# Substitutions in a nanobody against an MmcQ/YjbR family protein

The target is an MmcQ/YjbR family DNA-binding protein from Geodermatophilaceae.

Target sequence: MDVDAAAAAALALPGVTEADHHGRRSFRVGGGKVLATVPADGVLNVLVGEDLAHAVSAQPGVELLWWGQKLSGVRVELALVDAALLDELLQDAWARRAPAALRRPEP

Starting nanobody, numbered sequentially rather than by an antibody scheme: QLQLVESGGGLVQAGGSMRLSCAASGSISGQLMGWHRQAPGKQRELVAAIFRSITIYDDSVKGRFTISRDNTKNTVYLQMNSLKVEDTAVYYCARFNLTPTSIDYYWGQGTQVTVSS

Predicted structure:
């Protein structure tokens, strides 16, 4: 799939919006917490939990994403990844951030 | 106009079980739905939410409560097991509309749950 299809999958999740991140596309829950970014053409970083990242790291188009020494999720090659797997990854990243978004203080 | 009607509340002994229902007047398919509760003197707080097959629980209810839905009946359920006195509250069904800066809720009228020791 291409980046626009991946973006549509992310934006279908509740409260997900797209914003610029240093000239690249990013996807956020509730306007704050980043769940995914586009670091390069045809590539998506998805900020899933460590257990899921390890469980899927052998799948086509998936590799571990490191920010320094911290495992931060997976790097996804969109031309290679299974579409159902990408949906699972995006849903996990969303589900890990949704509790904080749902608990935001009301004015 | 969407309407949410809660039912199934009442009095239950600690350790007991209860199932709440939330009947919607329109389709809930593809909607983020959930339950909040408000104990006396406290703010309304999230209990559980559901979007498609994804469920979210407050830590205080994980392992004891289960949220589910039936899209053909436009109904959301909250199965509450191992009830504690601390679970005493008015339980509200809601549709959530997350925005970048806030949450817009569409609330039901609430149903009282009272857990006696």
């Amino acid at each position: 799939m291409d980046v626009d299809a991946a973006a549509a999958a992310a934006l279908a999740l509740p409260g997900v919006t797209e914003a610029d991140h240093h000239g690249r596309r990013s996807f956020r829950v509730g306007g704050g917490k980043v769940l995914a970014t586009v670091p390069a053409d045809g590539v998506l970083n998805v900020l899933v939990g460590e257990d899921l990242a390890h469980a899927v790291s052998a799948q086509p188009g998936v590799e571990l994403l490191w920010w320094g020494q911290k495992l931060s999720g997976v790097r996804v090659e969109l031309a290679l990844v299974d579409a159902a797997l990408l949906d699972e990854l995006l849903q996990d990243a969303w589900a890990r951030r949704a509790p904080a978004a749902l608990r935001r203080p009301e004015p | 106009q969407l309407q949410l009607v809660e039912s199934g509340g009442g009095l239950v002994q600690a350790g007991g079980s209860m199932r709440l229902s939330c009947a919607a007047s329109g389709s809930i398919s593809g909607q983020l739905m959930g339950w909040h509760r408000q104990a006396p003197g406290k703010q309304r707080e999230l209990v559980a939410a559901i979007f498609r097959s994804i469920t979210i629980y407050d830590d205080s209810v994980k392992g004891r409560f289960t949220i589910s839905r039936d899209n053909t009946k436009n109904t959301v359920y909250l199965q509450m097991n191992s009830l504690k006195v601390e679970d005493t509250a008015v339980y509200y069904c809601a549709r959530f509309n997350l925005t970048p800066t806030s949450i817009d809720y569409y609330w039901g009228q609430g149903t009282q749950v009272t857990v006696s020791s």

Every structure and binding outcome here is a computed prediction, and none has been measured.

## F51I and I56L

Together, F51I and I56L are predicted to destabilize the complex. In the starting binder, both CDR2 positions rest against target Trp94, with Phe51 also touching target Pro14, and Ile56 touching target Pro99 and Leu102. The variant has no reliable docked position. Both replacements are hydrophobic, so shape may matter too. The starting design remains the running best.

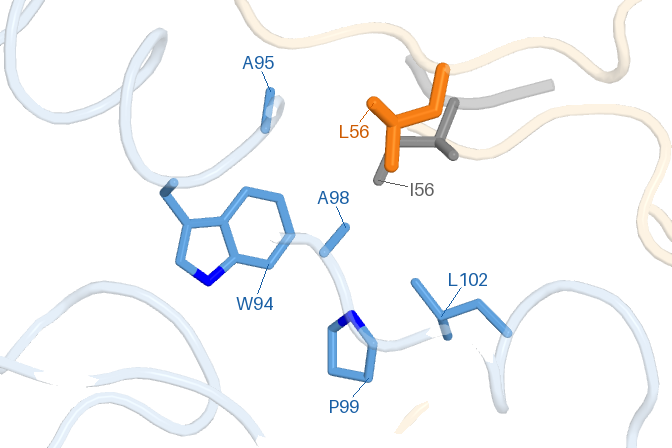
I56L beside target Trp94, Pro99 and Leu102, with the old side chain gray, the new one orange and target residues blue. Only one of the repeated predictions is pictured each time, with dashes for its possible hydrogen bonds; the text counts only contacts that most of the models share.

## Y57K, L98W and S102D

This variant's predicted grip is no tighter or looser than before, and it is set aside. Binder position 57 stays peripheral, while Trp98 extends to target Val29, Gly30 and Ala101. Binder Asp102 loses a backbone hydrogen bond to target Arg104 and sits near the like charge of target Glu106. Gains and losses may cancel.

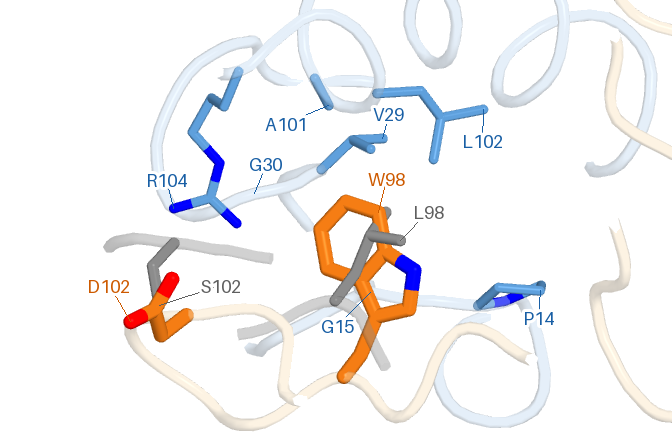
L98W and S102D with target Pro14, Val29, Gly30, Ala101 and Arg104.

## I56A and Y57N

Relative to the running best, this pair is predicted to be detrimental to binding. Binder Ala56 still touches target Pro99 but no longer reaches Trp94 or Leu102, while binder position 57 remains marginal. Lost hydrophobic packing is a plausible cause, although neither substitution is tested alone.

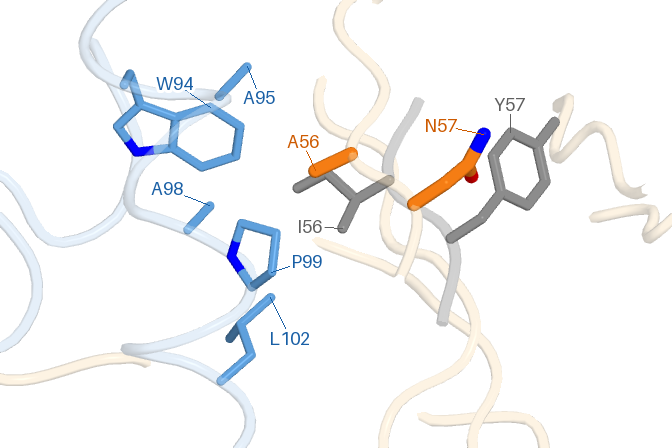
I56A and Y57N with target Trp94, Pro99 and Leu102.

## T99Y

T99Y leaves the modelled complex about as stable as before and is not kept. This CDR3 residue hydrogen-bonds to target Arg104 through its backbone, which tyrosine can do just as threonine does.

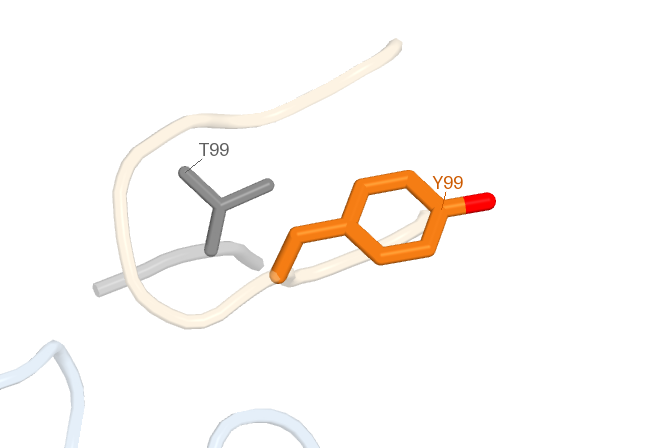
T99Y, with no target residue near enough to draw.

## T99I and I103V

This variant's predicted grip is tighter, and it becomes the running best. Binder Ile99 keeps the backbone bond to target Arg104, and Val103 still lies against target Leu102. Elsewhere, binder Trp107 gains a hydrogen bond to target Glu106. The loop may settle more favorably, but neither substitution can claim the credit alone.

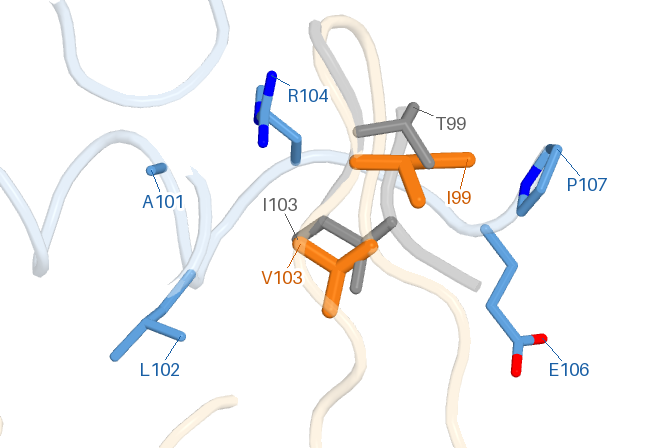
T99I and I103V near target Leu102, Arg104 and Glu106.

## A49L and I56V

A49L with I56V is expected to harm binding. The larger binder Leu49 reaches target Trp94 and Pro99, while Val56 trades target Trp94 for Ala95. The binder shifts, gaining framework contacts but losing the backbone bonds from its Ile99 and Pro100 to target Arg104. Added bulk may displace the existing interface.

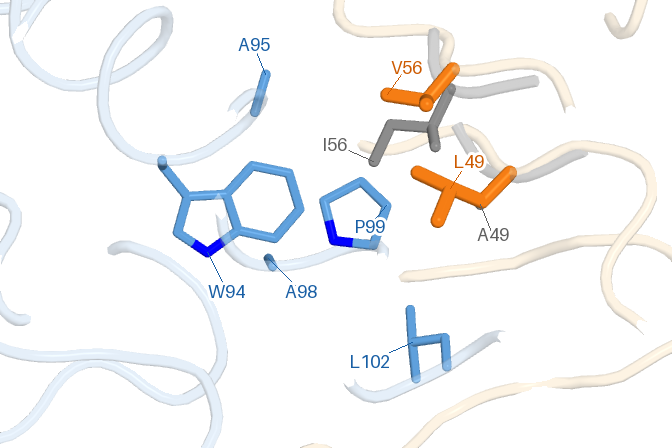
A49L and I56V near target Trp94, Ala95 and Pro99.

## F51M and F96W

These substitutions greatly destabilize the predicted complex. In the running best, Phe51 lies against target Pro14 and Trp94, and Phe96 against target Leu102. The variant cannot be placed with confidence, so blaming either the lost ring or the enlarged one is conjecture.

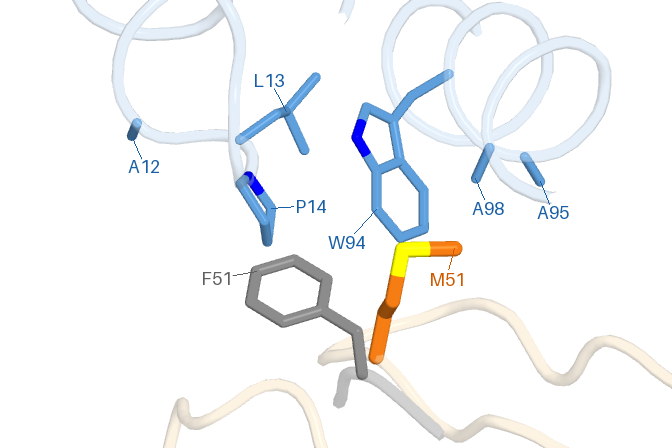
F51M, overlaid on the running best's pose, near target Pro14 and Trp94.

## F51I, S102M and V103I

This variant's predicted grip is far looser, and its position on the target is uncertain. Binder Ser102 previously meets target Arg104 and Pro107. Because V103I merely restores a starting residue, suspicion falls more on removing the binder's Phe51 ring or lengthening its residue 102.

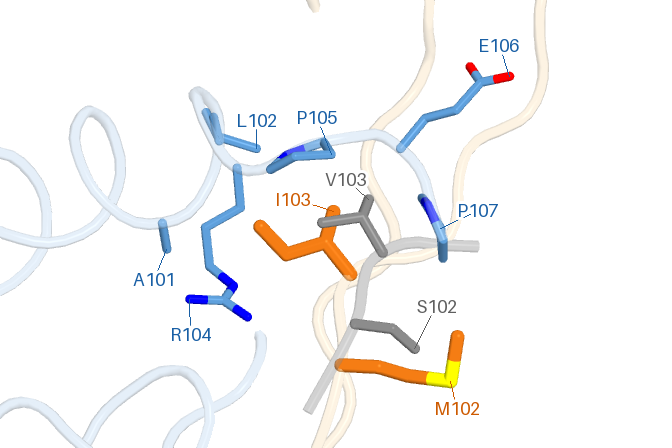
S102M and V103I near target Leu102, Arg104 and Pro107.

## I56Y

I56Y is predicted to be strongly detrimental to binding. Binder Tyr56 keeps contact with target Pro99 and gains a hydrogen bond to target Arg103, but leaves target Trp94. A new polar contact apparently cannot replace the fit of a compact aliphatic side chain against this helix.

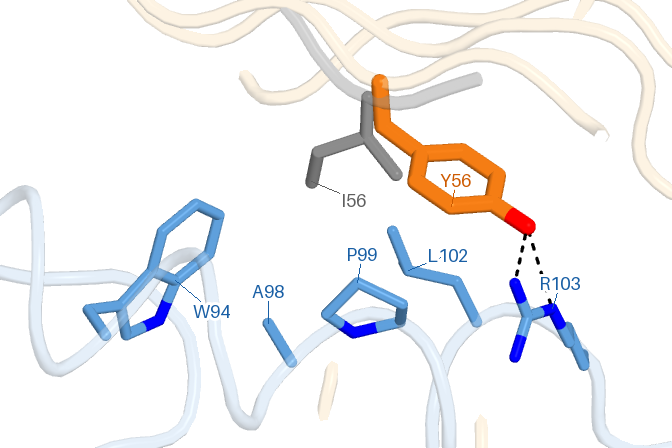
I56Y near target Trp94, Pro99 and Arg103.

## I99T and S102G

This pair destabilizes the modelled complex. Neither new residue holds a steady contact, and binder positions 99, 100 and 102 all lose their backbone bonds to target Arg104. Glycine may loosen the loop in this particular sequence.

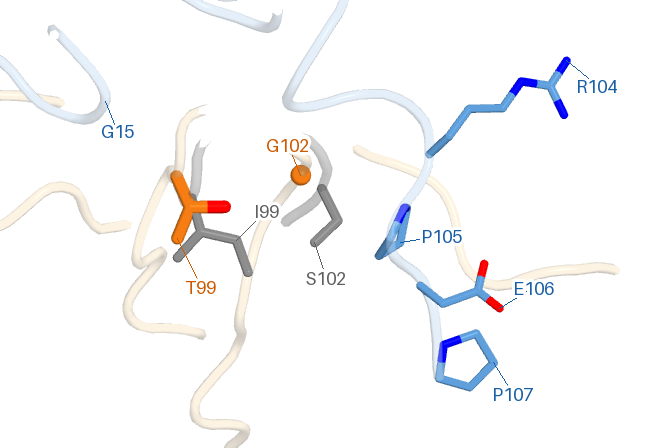
I99T and S102G near target Arg104 and Pro107.

## Y105R

The Y105R variant's predicted grip is far looser. Binder Tyr105 lies against target Glu106 and hydrogen-bonds to the backbone of target Leu102. With arginine, no dependable pose emerges despite its complementary charge, suggesting that the ring and hydroxyl matter more than a possible salt bridge.

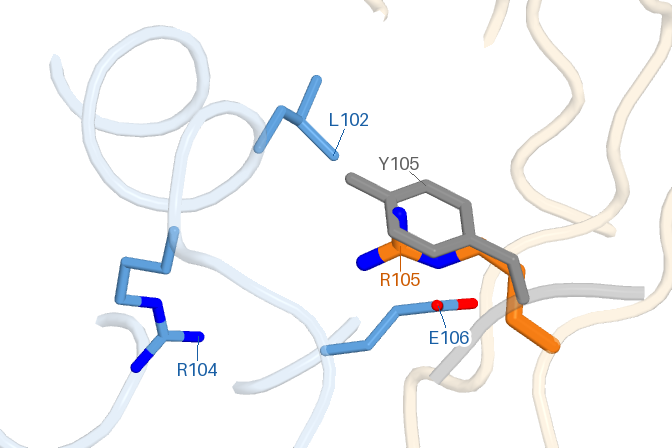
Y105R, overlaid on the running best's pose, near target Leu102, Arg104 and Glu106.

## I56V, I99T and S102G

These substitutions are predicted to be neutral for binding and are not kept. Binder Val56 moves from target Trp94 and Pro99 to Ala95 and Ala98, while binder Thr99 and Gly102 only graze the target. Since I99T and S102G fare worse without it, valine seems to compensate here, though the contacts do not show how.

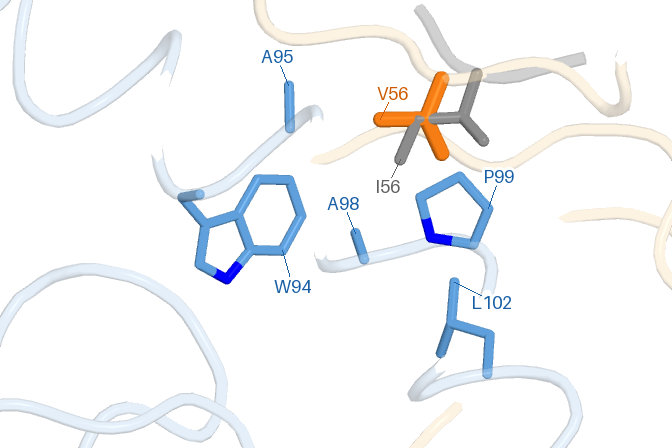
I56V near target Trp94, Ala95, Ala98 and Pro99.

## L98F

L98F destabilizes the computed complex. Binder Phe98 retains target Pro14, Gly15 and Leu102 and adds Ala101, yet binder Ile99, Pro100 and Ser102 lose their backbone bonds to target Arg104. The ring may gain local packing at the expense of the neighboring loop.

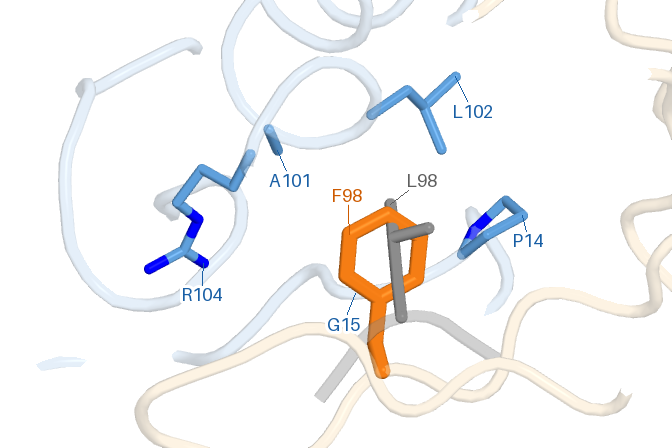
L98F near target Pro14, Gly15, Ala101, Leu102 and Arg104.

## L32M, F96W and Y105K

This variant's predicted grip is much looser, with no trustworthy pose. Beforehand, binder Leu32 touches target Pro14 and Trp94, while binder Phe96 and Tyr105 both engage target Leu102. Given Y105R, losing the tyrosine could suffice, but the other substitutions may contribute.

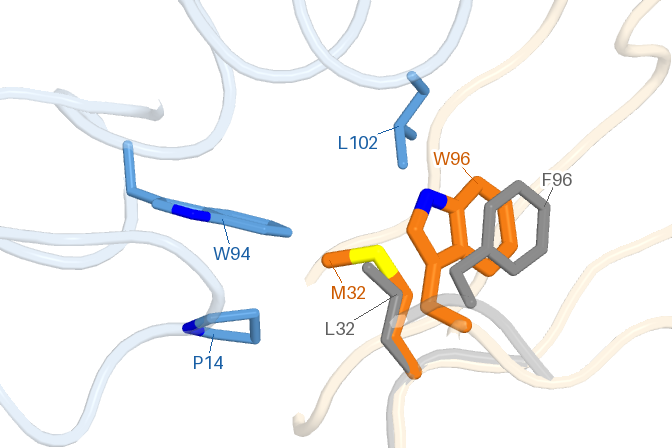
L32M and F96W, overlaid on the running best's pose, near target Pro14, Trp94 and Leu102.

## F51L, P100S and Y105W

This combination is expected to be very harmful to binding, and its placement is unresolved. The binder loses a ring facing target Pro14 and Trp94, a proline that restricts CDR3, and the tyrosine that bonds to target Leu102. Their effects cannot be separated.

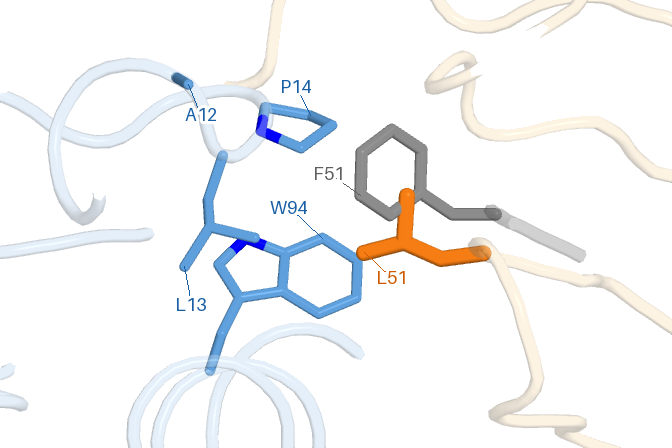
F51L near target Ala12, Leu13, Pro14 and Trp94.

## L98I, S102G and D104Y

These substitutions stabilize the predicted complex, giving a new running best. Binder Ile98 exchanges target Pro14 for Ala101, binder Gly102 keeps its backbone bond to target Arg104, and Tyr104 settles against target Pro107. New hydrogen bonds involving the backbone join binder Val103 and Tyr105 to target residues 104 to 106, suggesting that CDR3 aligns more closely with this tail.

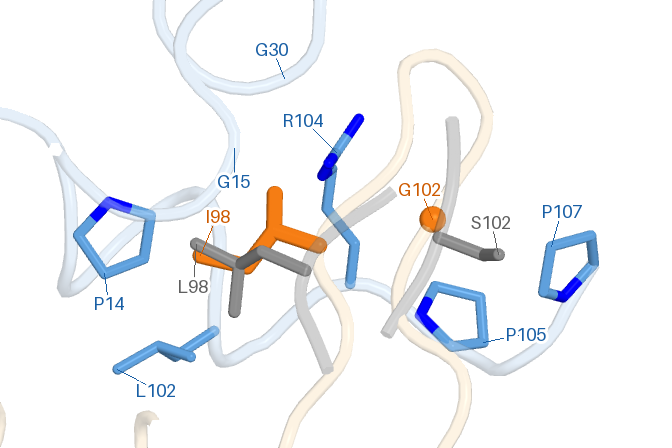
L98I and S102G near target Gly15, Leu102, Arg104 and Pro107.

## S53T

The S53T variant's predicted grip is about the same, so serine stays. Neither residue steadily touches the target, which may explain the tolerance, although some contacts change elsewhere.

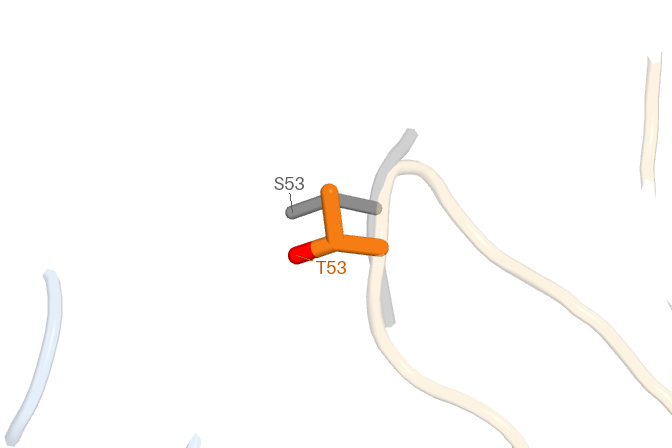
S53T, with no target residue near enough to draw.

## Y104D

Y104D is predicted to be neutral for binding, and tyrosine is retained. The reversal removes packing against target Pro107 and the newly gained hydrogen bonds of binder Val103 and Tyr105. Those contacts therefore seem dispensable, and the earlier gain may owe more to L98I, S102G or both.

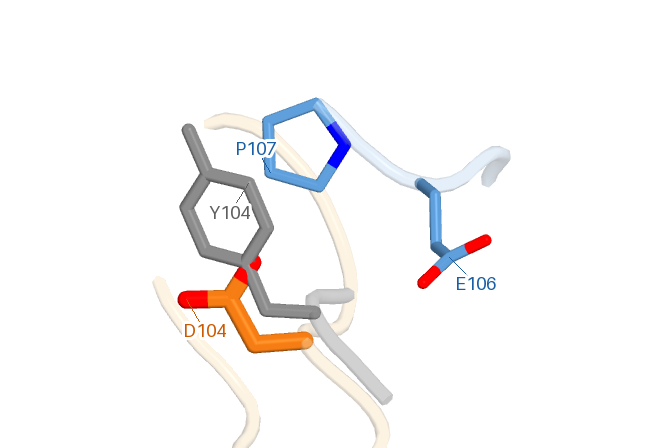
Y104D near target Glu106 and Pro107.

## F96Y

F96Y greatly stabilizes the predicted complex and is carried forward. Binder Tyr96 still rests against target Leu102, which binder Leu32 now also reaches, while binder Ile99 and Gly102 lose their backbone bonds to target Arg104. The added hydroxyl has no evident partner on the target, so the contacts do not explain so large a gain.

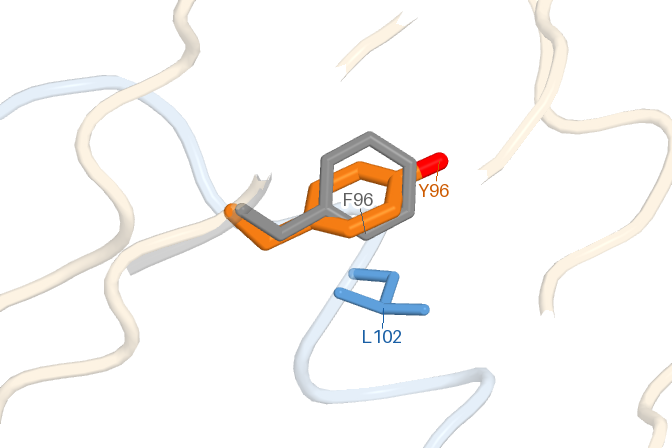
F96Y beside target Leu102.

## The resulting design

The overall best carries F96Y, L98I, T99I, S102G, I103V and D104Y, all in CDR3, and is predicted to bind far better than the starting nanobody.

Final sequence: QLQLVESGGGLVQAGGSMRLSCAASGSISGQLMGWHRQAPGKQRELVAAIFRSITIYDDSVKGRFTISRDNTKNTVYLQMNSLKVEDTAVYYCARYNIIPTGVYYYWGQGTQVTVSS

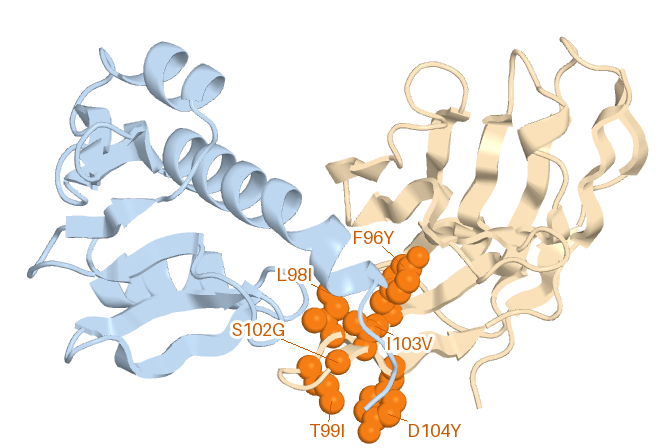
The whole final complex, with the target pale blue, the binder pale orange and the substituted side chains as orange spheres.

## What this target wants from a binder

The predictions favor hydrophobic cover over target Pro14, Trp94, Pro99 and Leu102, supplied by binder Leu32, Leu46, Phe51, Ile54 and Ile56. Beside this patch, binder Asp58 forms a salt bridge with target Arg103, though its importance is untested. Binder position 56 suits a branched aliphatic side chain, with valine tolerated in one setting. Every variant replacing binder Phe51 fares worse, but always alongside other substitutions.

In CDR3, the clearest preferences are tyrosine at 96, against target Leu102, and tyrosine at 105, against target Glu106 and the nearby backbone. Aliphatic residues at binder positions 98, 99 and 103 and a small residue at 102 work in combination, while positions 53 and 104 accept the alternatives tried.

The predictions disfavor tyrosine at binder position 56, phenylalanine at 98 and arginine at 105. Tryptophan at 96 and leucine at 49 are also suspect, on evidence from combinations only. Added contacts alone do not reliably improve predicted binding, so each side chain is best judged by its effect on the whole interface.